The starting design is an antibody Fv modelled against immunity protein 22 of a Burkholderia polymorphic toxin system. Its heavy CDR-H3 lies against target Phe51, Ser71 and Trp72, while heavy Arg32 forms a salt bridge with target Asp55. The light chain rests on target Trp46 and Phe51. All structures and binding effects described here come from computation, not measurement.

Target sequence: MEKANKVSVWVGKFTDDDDLTDYIENAYDENGDSFNQFRDDTGIDWFDDGFREADMLQPDLSLRENLVGFSWIDSFADVLILQLEAMRSADDNGLILLYNFQYENAESVRPASRVRFVGTFDFQT

Starting design: VH: EVKLQQSGAELVKPGASVKLSCTASGFTSFFRYLHWVKQRPGQGLEWIGRIHTRSGSTKYDPKFQGKATITVDMYSNIAYLRLTSLTSEDTAVYYCGRYQVPYPLDLWGAGTTVTVSS VL: DIELTQSPSSVPVTLGESVSISCRSSTSLQHPGGNNYLYWFLQRPGQSPQLLIYYATNLLSGVSDRFSGSGSGTDFTLRISRVEAGDFGVYYCLQYTEYSVTFGSGTKLEIK

Modelled complex:
């Protein structure tokens, strides 16, 4: 849930930038109701789109090189890299970050979820 | 301290092209979105466009489509603005700026003055 | 296309007075979480613009609490209490989304 100076991180498998974008952006049905596959998979009711960052991981780059440019990354990169090294599979080629957000649903993620929770980290602005 | 360093003033002839640069310094932070903004003498701010630095994906204000091209060299942390077919209407200060969650344009370069004169 | 209309275009102010400036959007800037995608900048003479307020009401770190932002949806106000010499310049509102960026026309704050 919303939590100052926390960033929650997920990994998943995506075919390209457009696939990742479609996964994380709101879409609307014929009744005007919004849906969001990332929210459905993670069980998150709401998050601030302005606090979401996501990108594809380039296989030719190190994890540290891939993390360059995420907001405030220098304040948590080392801890994030250690966790990614411990749990990321070769198939995980996309990264999703929610800033100012503490994820509390990690044990209830659907079996068909496209993403796996990496952890929640402290960041400093 | 992260800073955006912009290239020096340009004096150019009508019809020419110019390429402006914006370099991130401070060594520990890199940004994913970089924006360019135009300001004519005595006028307001006009958004030109932005680039996603990892993918090279760009978006432009329709007024600048075909006039401006934004590119980036990710390894050097340099972004570029190329302006073509210059006219007197292109005489302006051009700023680069970054986005960092949740702060759009929280850091600006000092601007590059382009003067188009015959 | 989102349009931002600022008023007034210019306002003369005496040091120590308070002033309010307005920004109106052609469409609502509020998202379902309640935040408004509206920002305020000050450009002092000869300088680059400086971000003052994000999400309509939140002061950036290091910005004086003499500045306050208010409003929601389409109507937004920047208030400056006890105007100081460093407050003179042009104020811009900005809307920022992943799809578009628009600056307002500007409001010049000048010495009366």
């Amino acid at each position: 849930m919303e939590k100052a100076n926390k960033v929650s991180v997920w990994v998943g498998k995506f075919t390209d930038d457009d696939d990742l974008t479609d996964y994380i952006e709101n879409a609307y049905d014929e009744n005007g109701d919004s849906f969001n596959q990332f929210r459905d998979d993670t069980g998150i009711d709401w998050f601030d789109d302005g606090f979401r960052e996501a990108d594809m991981l380039q296989p030719d780059l190190s994890l540290r090189e891939n993390l360059v440019g995420f907001s405030w990354i220098d304040s948590f990169a080392d801890v994030l890299i250690l966790q990614l090294e411990a749990m990321r599979s070769a198939d995980d080629n996309g990264l999703i970050l929610l800033y100012n957000f503490q994820y509390e649903n990690a044990e209830s993620v659907r079996p068909a979820s496209r993403v796996r929770f990496v952890g929640t980290f402290d960041f400093q602005t | 301290e992260v800073k955006l360093q912009q290239s020096g003033a340009e004096l150019v002839k009508p019809g020419a092209s110019v390429k402006l640069s914006c370099t991130a310094s401070g060594f520990t932070s890199f940004f994913r979105y970089l924006h360019w903004v135009k300001q004519r003498p005595g006028q307001g701010l006009e958004w030109i466009g932005r680039i996603h630095t990892r993918s090279g994906s760009t978006k432009y204000d329709p007024k600048f489509q075909g006039k401006a091209t934004i590119t980036v060299d990710m390894y050097s942390n340099i972004a570029y603005l190329r302006l073509t077919s210059l006219t007197s209407e292109d005489t302006a200060v051009y700023y680069c700026g970054r986005y960092q969650v949740p702060y759009p344009l929280d850091l600006w370069g000092a601007g590059t003055t382009v003067t188009v004169s015959s | 296309d989102i349009e931002l209309t600022q008023s007034p275009s210019s306002v003369p102010v005496t040091l120590g007075e308070s002033v309010s400036i307005s920004c109106r959007s052609s469409t609502s800037l509020q998202h379902p979480g309640g935040n408004n995608y509206l920002y305020w900048f000050l450009q002092r003479p000869g300088q680059s613009p400086q971000l003052l307020i994000y999400y309509a009401t939140n002061l950036l770190s290091g910005v004086s609490d003499r500045f306050s932002g208010s409003g929601s949806g389409t109507d937004f106000t920047l208030r400056i209490s006890r105007v100081e010499a460093g407050d003179f310049g042009v104020y811009y509102c900005l809307q920022y989304t992943e799809y578009s960026v628009t600056f307002g026309s500007g409001t010049k704050l000048e010495i009366k």

Residues are numbered sequentially along each chain, and binder residues are marked heavy or light. Each mutant is built from and compared with the parent, the best design so far.

What happens with heavy F30I in CDR-H1 and light G33S in CDR-L1? The pair is predicted to be harmless. Heavy Phe30 makes a backbone hydrogen bond with target Gly69, which isoleucine only grazes. Light residue 33 trades a faint contact with target Trp46 for one with Glu2, and heavy Phe27 settles against target Val68.

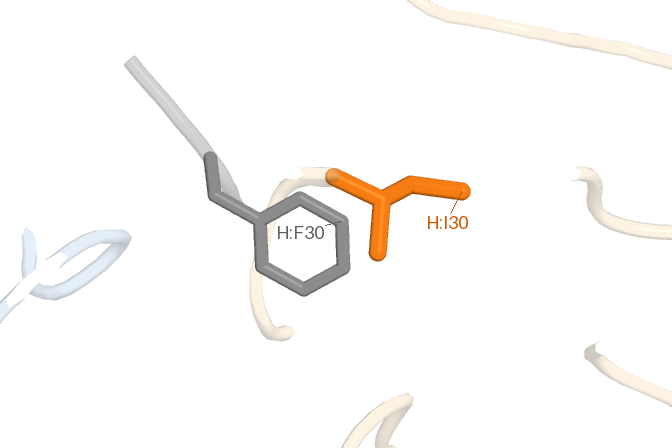
Heavy F30I, with no target residue near enough to draw; in the close-ups, old side chains are gray, new ones orange and target residues blue. Only one of the repeated predictions is pictured each time, with dashes for its possible hydrogen bonds; the text goes by what most predictions agree on, which may be fewer bonds.

How does heavy F30N fare with light G33L? The score is about level with the parent's. The backbone bond to target Gly69 again disappears, while the leucine lies against target Trp46 and Phe47, a natural setting for a hydrophobic side chain. Heavy Ser55 also meets target Asp17, and light His31 bonds to the target Phe47 backbone, without net benefit.

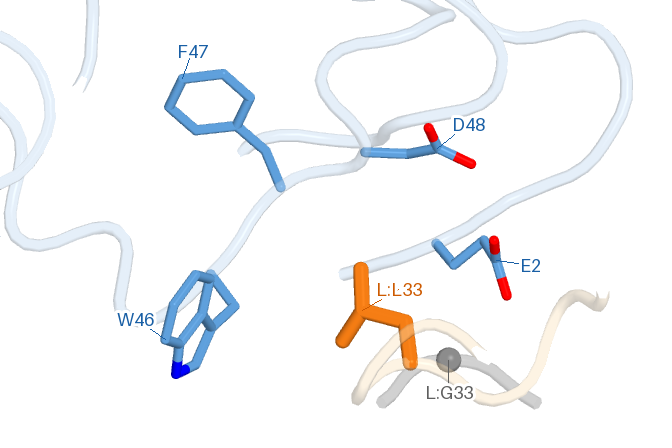
Light G33L near target Glu2, Trp46, Phe47 and Asp48.

What about heavy F30T alone? The calculation is indifferent. Threonine also only brushes target Gly69, suggesting that neither the aromatic ring nor the backbone bond at this position matters much.

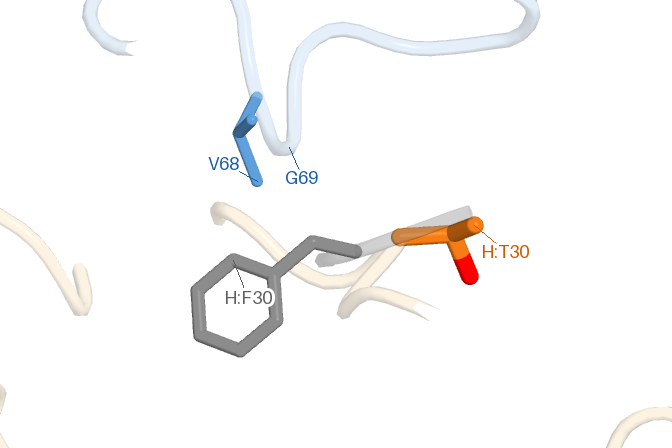
Heavy F30T beside target Val68 and Gly69.

What comes of two tyrosines, heavy T28Y in CDR-H1 and light N35Y in CDR-L1? Predicted binding is essentially unchanged. The heavy position gives up its hydrogen bond to target Asp74 and just skims Val68. The light position, previously without a stable contact, now lies against target Glu2 and hydrogen-bonds to it. Loss and gain may cancel, or both may be minor.

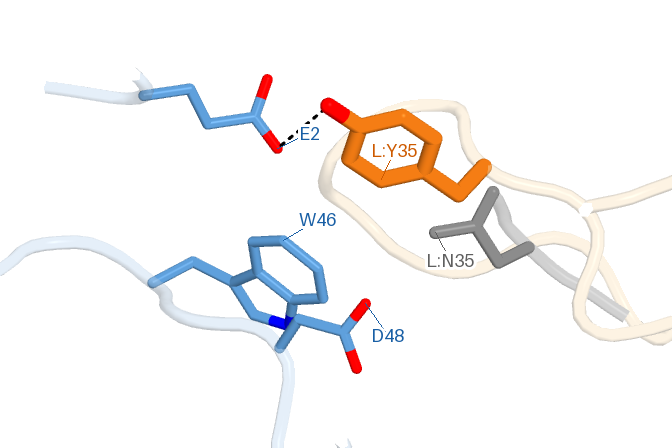
Light N35Y with target Glu2, Trp46 and Asp48.

Does light Y99V, in CDR-L3, make a difference? It is predicted to be neutral. Neither side chain holds a lasting contact with the target here, and a new contact between heavy Ser29 and target Val68 adds no evident advantage.

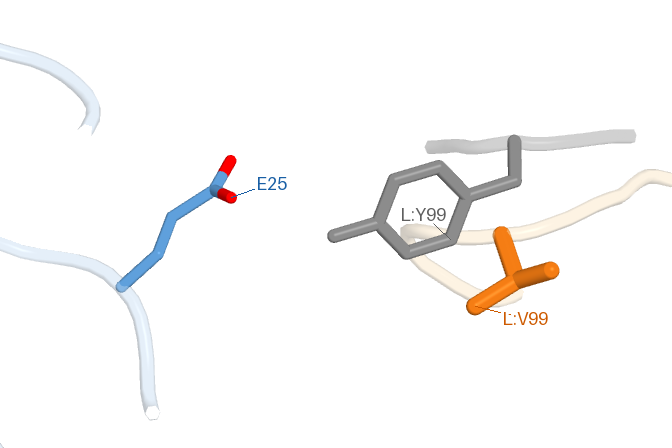
Light Y99V near target Glu25.

And heavy T28S, which removes a methyl group? This mutant scores much like the parent. Serine keeps a hydroxyl but loses the hydrogen bond to target Asp74, while heavy Arg54 gains one to the target Val68 backbone. As with tyrosine here, the threonine's bond looks dispensable.

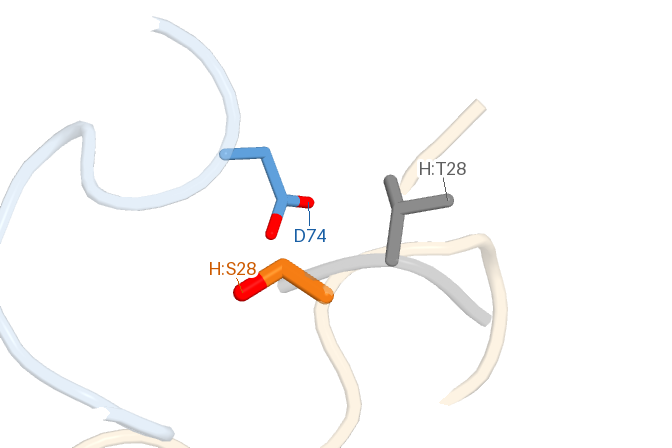
Heavy T28S near target Asp74.

What follows from heavy R32S in CDR-H1 together with light Y55R in CDR-L2? The mutant is predicted to bind worse. In the parent, heavy Arg32 pairs with target Asp55, lies along Gly69 and Phe70, and hydrogen-bonds to the backbones of Asn66 and Val68. Light Tyr55 rests on target Phe51. The mutant cannot be placed reliably on the target, so its contacts are unknown, and either mutation or both could be responsible.

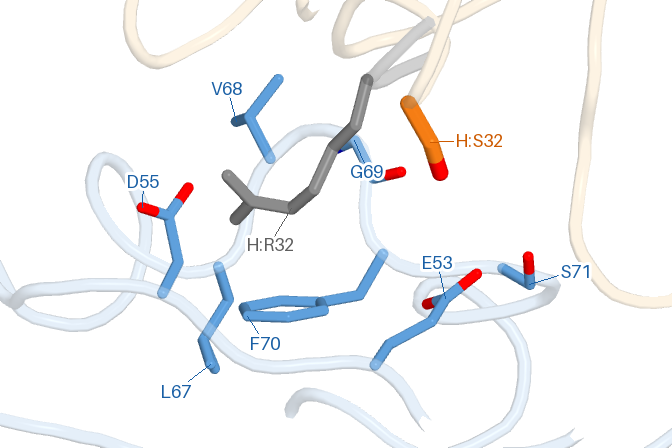
Heavy R32S laid onto the parent's pose, among target Glu53, Asp55 and residues Leu67 to Ser71.

How does heavy R32M do alongside light E98N in CDR-L3? The two designs come out about even by the score. Methionine loses the salt bridge and the bonds to target Asn66 and Val68, but still covers Gly69 and Phe70 and makes a backbone bond with Gly69. Heavy Arg54 picks up the target Val68 backbone. Light Asn98, only glancing target Asp49, removes a negative charge that sat near target Glu25. That relief might offset the lost salt bridge, but the effects cannot be separated.

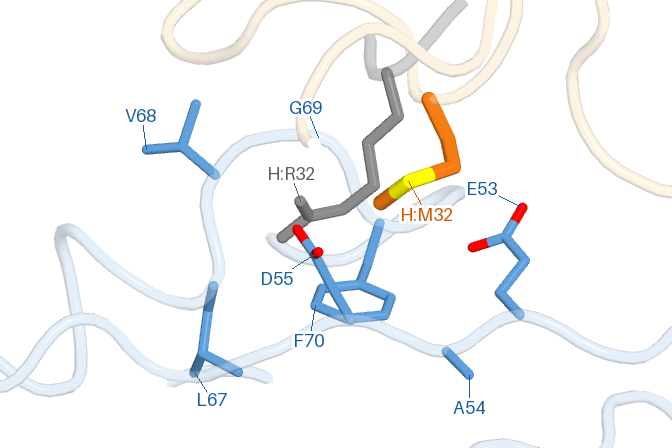
Heavy R32M between target residues Glu53 to Asp55 and Leu67 to Phe70.

What does light H31Y do in CDR-L1? It is neither favored nor disfavored. Histidine and tyrosine both lie against target Trp46, so the larger ring appears to do the same job.

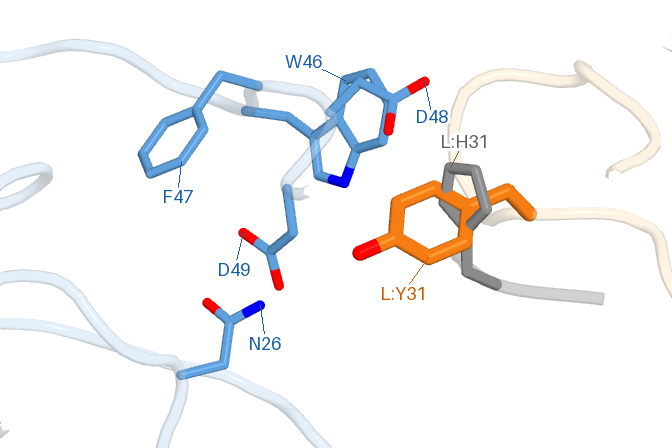
Light H31Y with target Asn26, Trp46, Phe47, Asp48 and Asp49.

How is heavy V101P, in the middle of CDR-H3, received? The calculation finds it harmless. Proline keeps valine's packing against target Phe51 and Tyr99 and the backbone bond to Trp72. It loses contact with target Glu53 and the bond to Ser71, consistent with having no backbone NH. New contacts may compensate: heavy Arg32 with target Glu53, heavy Tyr99 with target Phe51, and heavy Arg54 with target Val68.

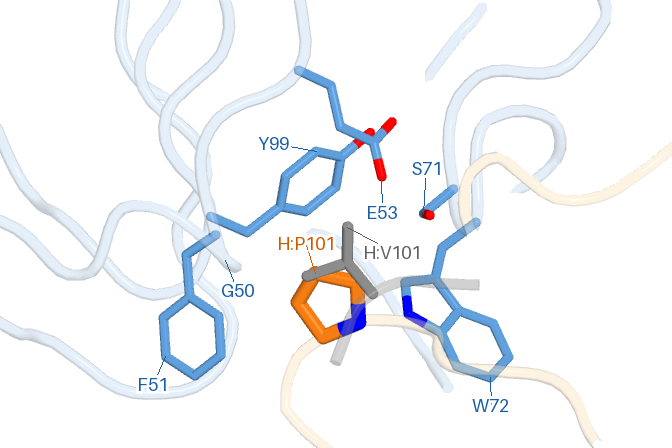
Heavy V101P among target Gly50, Phe51, Glu53, Ser71, Trp72 and Tyr99.

What about heavy Y99R, also in CDR-H3? This mutant is superior by the score and becomes the parent. Arginine hydrogen-bonds to the target Gly50 backbone just as tyrosine does, so its direct contact does not explain the gain. A positive charge plausibly suits a loop that also carries target Asp48 and Asp49. Elsewhere, heavy His52 now bonds to target Asp55, and heavy Ser55 meets target Asp17.

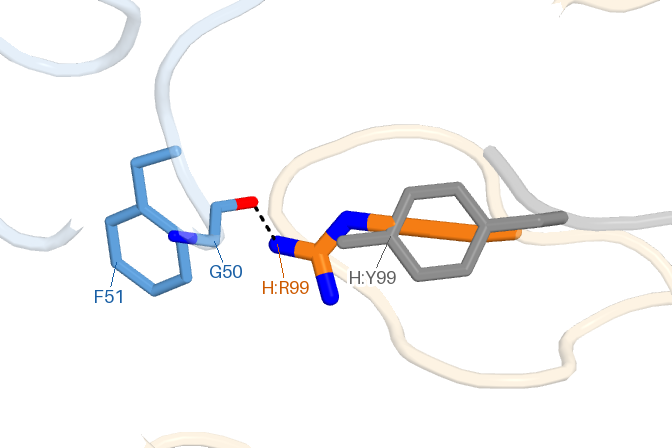
Heavy Y99R beside target Gly50 and Phe51.

What results from heavy S55N in CDR-H2 with light H31N? The pair is predicted to be helpful, and both mutations are carried forward. The heavy position's contact with target Asp17 fades to a slight touch. Light Asn31 stays against target Trp46 and adds a hydrogen bond to Asp48, whose carboxylate is a good partner for an amide. That bond, absent with histidine or tyrosine, is a plausible contributor, though neither mutation is tested alone.

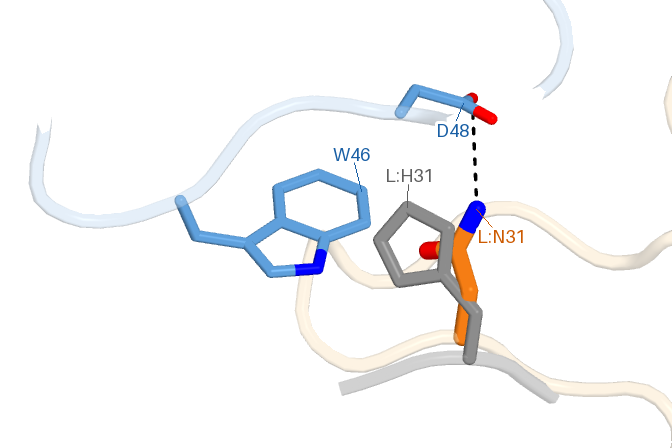
Light H31N with target Trp46 and Asp48.

Does heavy R54H, in CDR-H2, change anything? The prediction hardly moves. Arginine's hydrogen bond to the target Asn66 backbone gives way to faint contacts with Gln58, Leu61 and Asn66, while heavy His52 closes against target Asp55. This arginine seems replaceable.

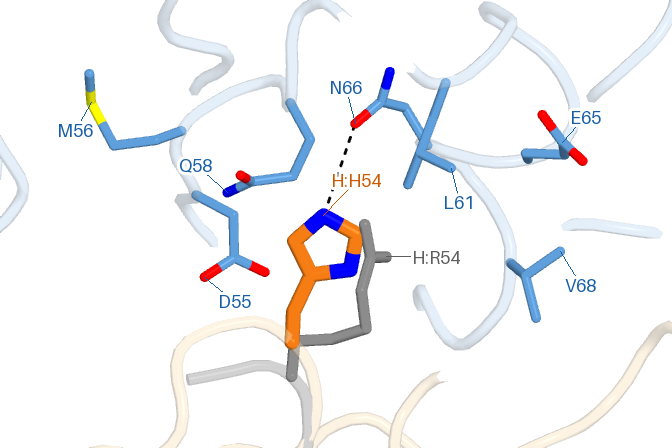
Heavy R54H near target Asp55, Gln58, Leu61, Asn66 and their neighbours.

What is the effect of light Y37S in CDR-L1? It is predicted to be harmful. In the current parent, light Tyr37 lies against target Asp48 and hydrogen-bonds to it. Serine keeps no stable contact, probably because its hydroxyl cannot reach as far. Heavy His52 also loses its bond to target Asp55, and heavy Val101 its packing on target Ser71. New links from heavy Arg54 to target Asp55 and from light Asn35 to target Glu2 do not make up the difference.

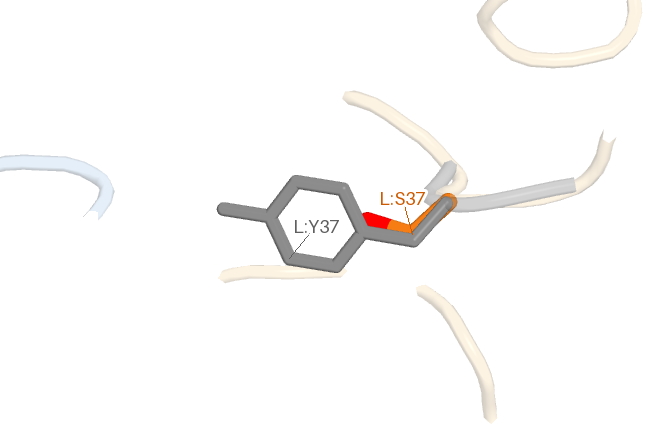
Light Y37S, with no target residue near enough to draw.

How does heavy R32K fare when paired with heavy R54H? The calculation disfavors it. Lysine retains the salt bridge to target Asp55 and the packing along Gly69 and Phe70, but exchanges the bonds to the Asn66 and Val68 backbones for a backbone bond with Gly69. Heavy His54 rests on target Asn66 without arginine's hydrogen bond. Since R54H alone is neutral, suspicion falls on the lysine or the combination. Charge alone appears insufficient at heavy position 32.

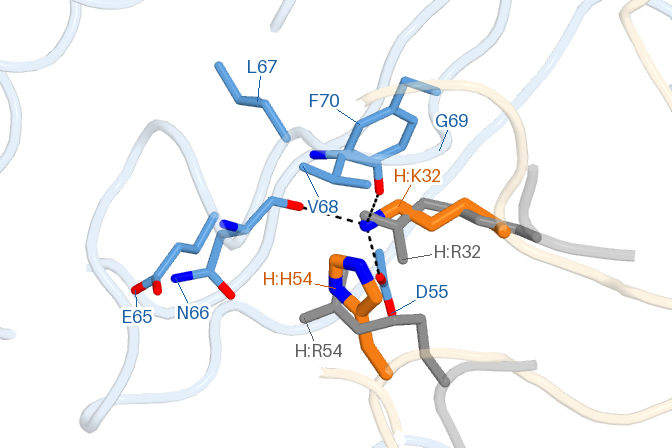
Heavy R32K and R54H with target Asp55 and residues Glu65 to Phe70.

What happens with heavy H52N in CDR-H2? The mutant is predicted to bind better and takes over as parent. Both side chains hydrogen-bond to target Asp55, so the contacts offer no clear explanation. The smaller amide may simply fit that bond more comfortably.

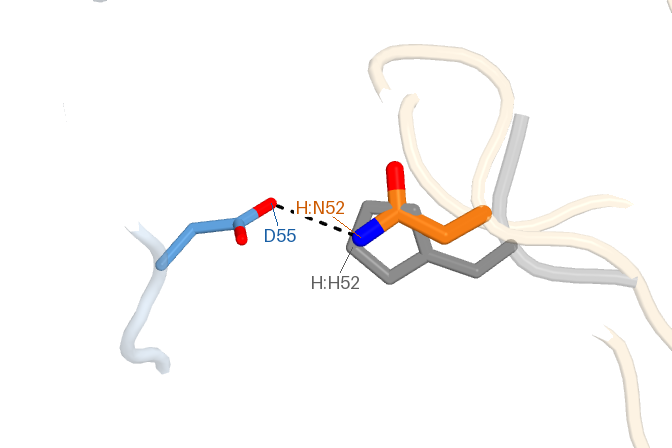
Heavy H52N beside target Asp55.

And heavy R32Y? It is inferior by the score. The binder shifts on the target, and arginine's salt bridge and bonds to Asn66 and Val68 vanish. Tyrosine instead lies against target Glu53 and Phe70, with hydrogen bonds to the Ala54 and Gly69 backbones. Heavy Arg54 takes over the salt bridge to target Asp55, but heavy Asn52 loses its bond there, and heavy Val101 loses its contact with target Glu53 and its bond to Ser71. The rigid ring may disturb its neighbours in a way that flexible methionine does not.

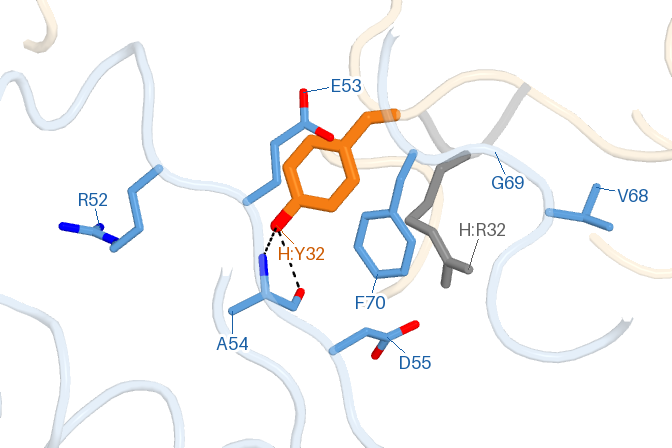
Heavy R32Y between target residues Arg52 to Asp55 and Val68 to Phe70.

The best design overall carries heavy H52N, S55N and Y99R with light H31N. It is predicted to bind far better than the starting design, and its interface is modelled with confidence.

Final design: VH: EVKLQQSGAELVKPGASVKLSCTASGFTSFFRYLHWVKQRPGQGLEWIGRINTRNGSTKYDPKFQGKATITVDMYSNIAYLRLTSLTSEDTAVYYCGRRQVPYPLDLWGAGTTVTVSS VL: DIELTQSPSSVPVTLGESVSISCRSSTSLQNPGGNNYLYWFLQRPGQSPQLLIYYATNLLSGVSDRFSGSGSGTDFTLRISRVEAGDFGVYYCLQYTEYSVTFGSGTKLEIK

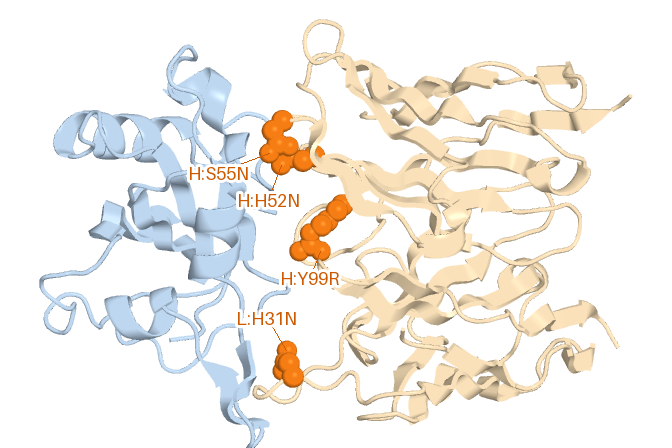
The final complex, with the target pale blue, the binder pale orange and the changed side chains as orange spheres.

The predictions favor a binder that covers this target's aromatic residues and offers hydrogen-bond donors to the acidic ones around them. Heavy Gln100, Val101, Pro102 and Tyr103 cover the patch around target Phe51, Ser71 and Trp72, with valine or proline acceptable at heavy 101. Target Asp55 is best served by arginine at heavy 32 and asparagine at heavy 52, and the Gly50 loop by arginine at heavy 99. Target Asp48 takes hydrogen bonds from light Asn31, Tyr37 and Tyr55, while light Asn31 and Pro32 rest on target Trp46.

The calculations argue against shortening light Tyr37 to serine or putting tyrosine at heavy 32. Serine and lysine at heavy 32 are also suspect, though each is tested only with a second mutation, and methionine is tolerated alongside light E98N. Heavy positions 28, 30 and 54 and light positions 33, 35 and 99 accept the substitutions tried without predicted gain, so an added contact does not by itself make a better design.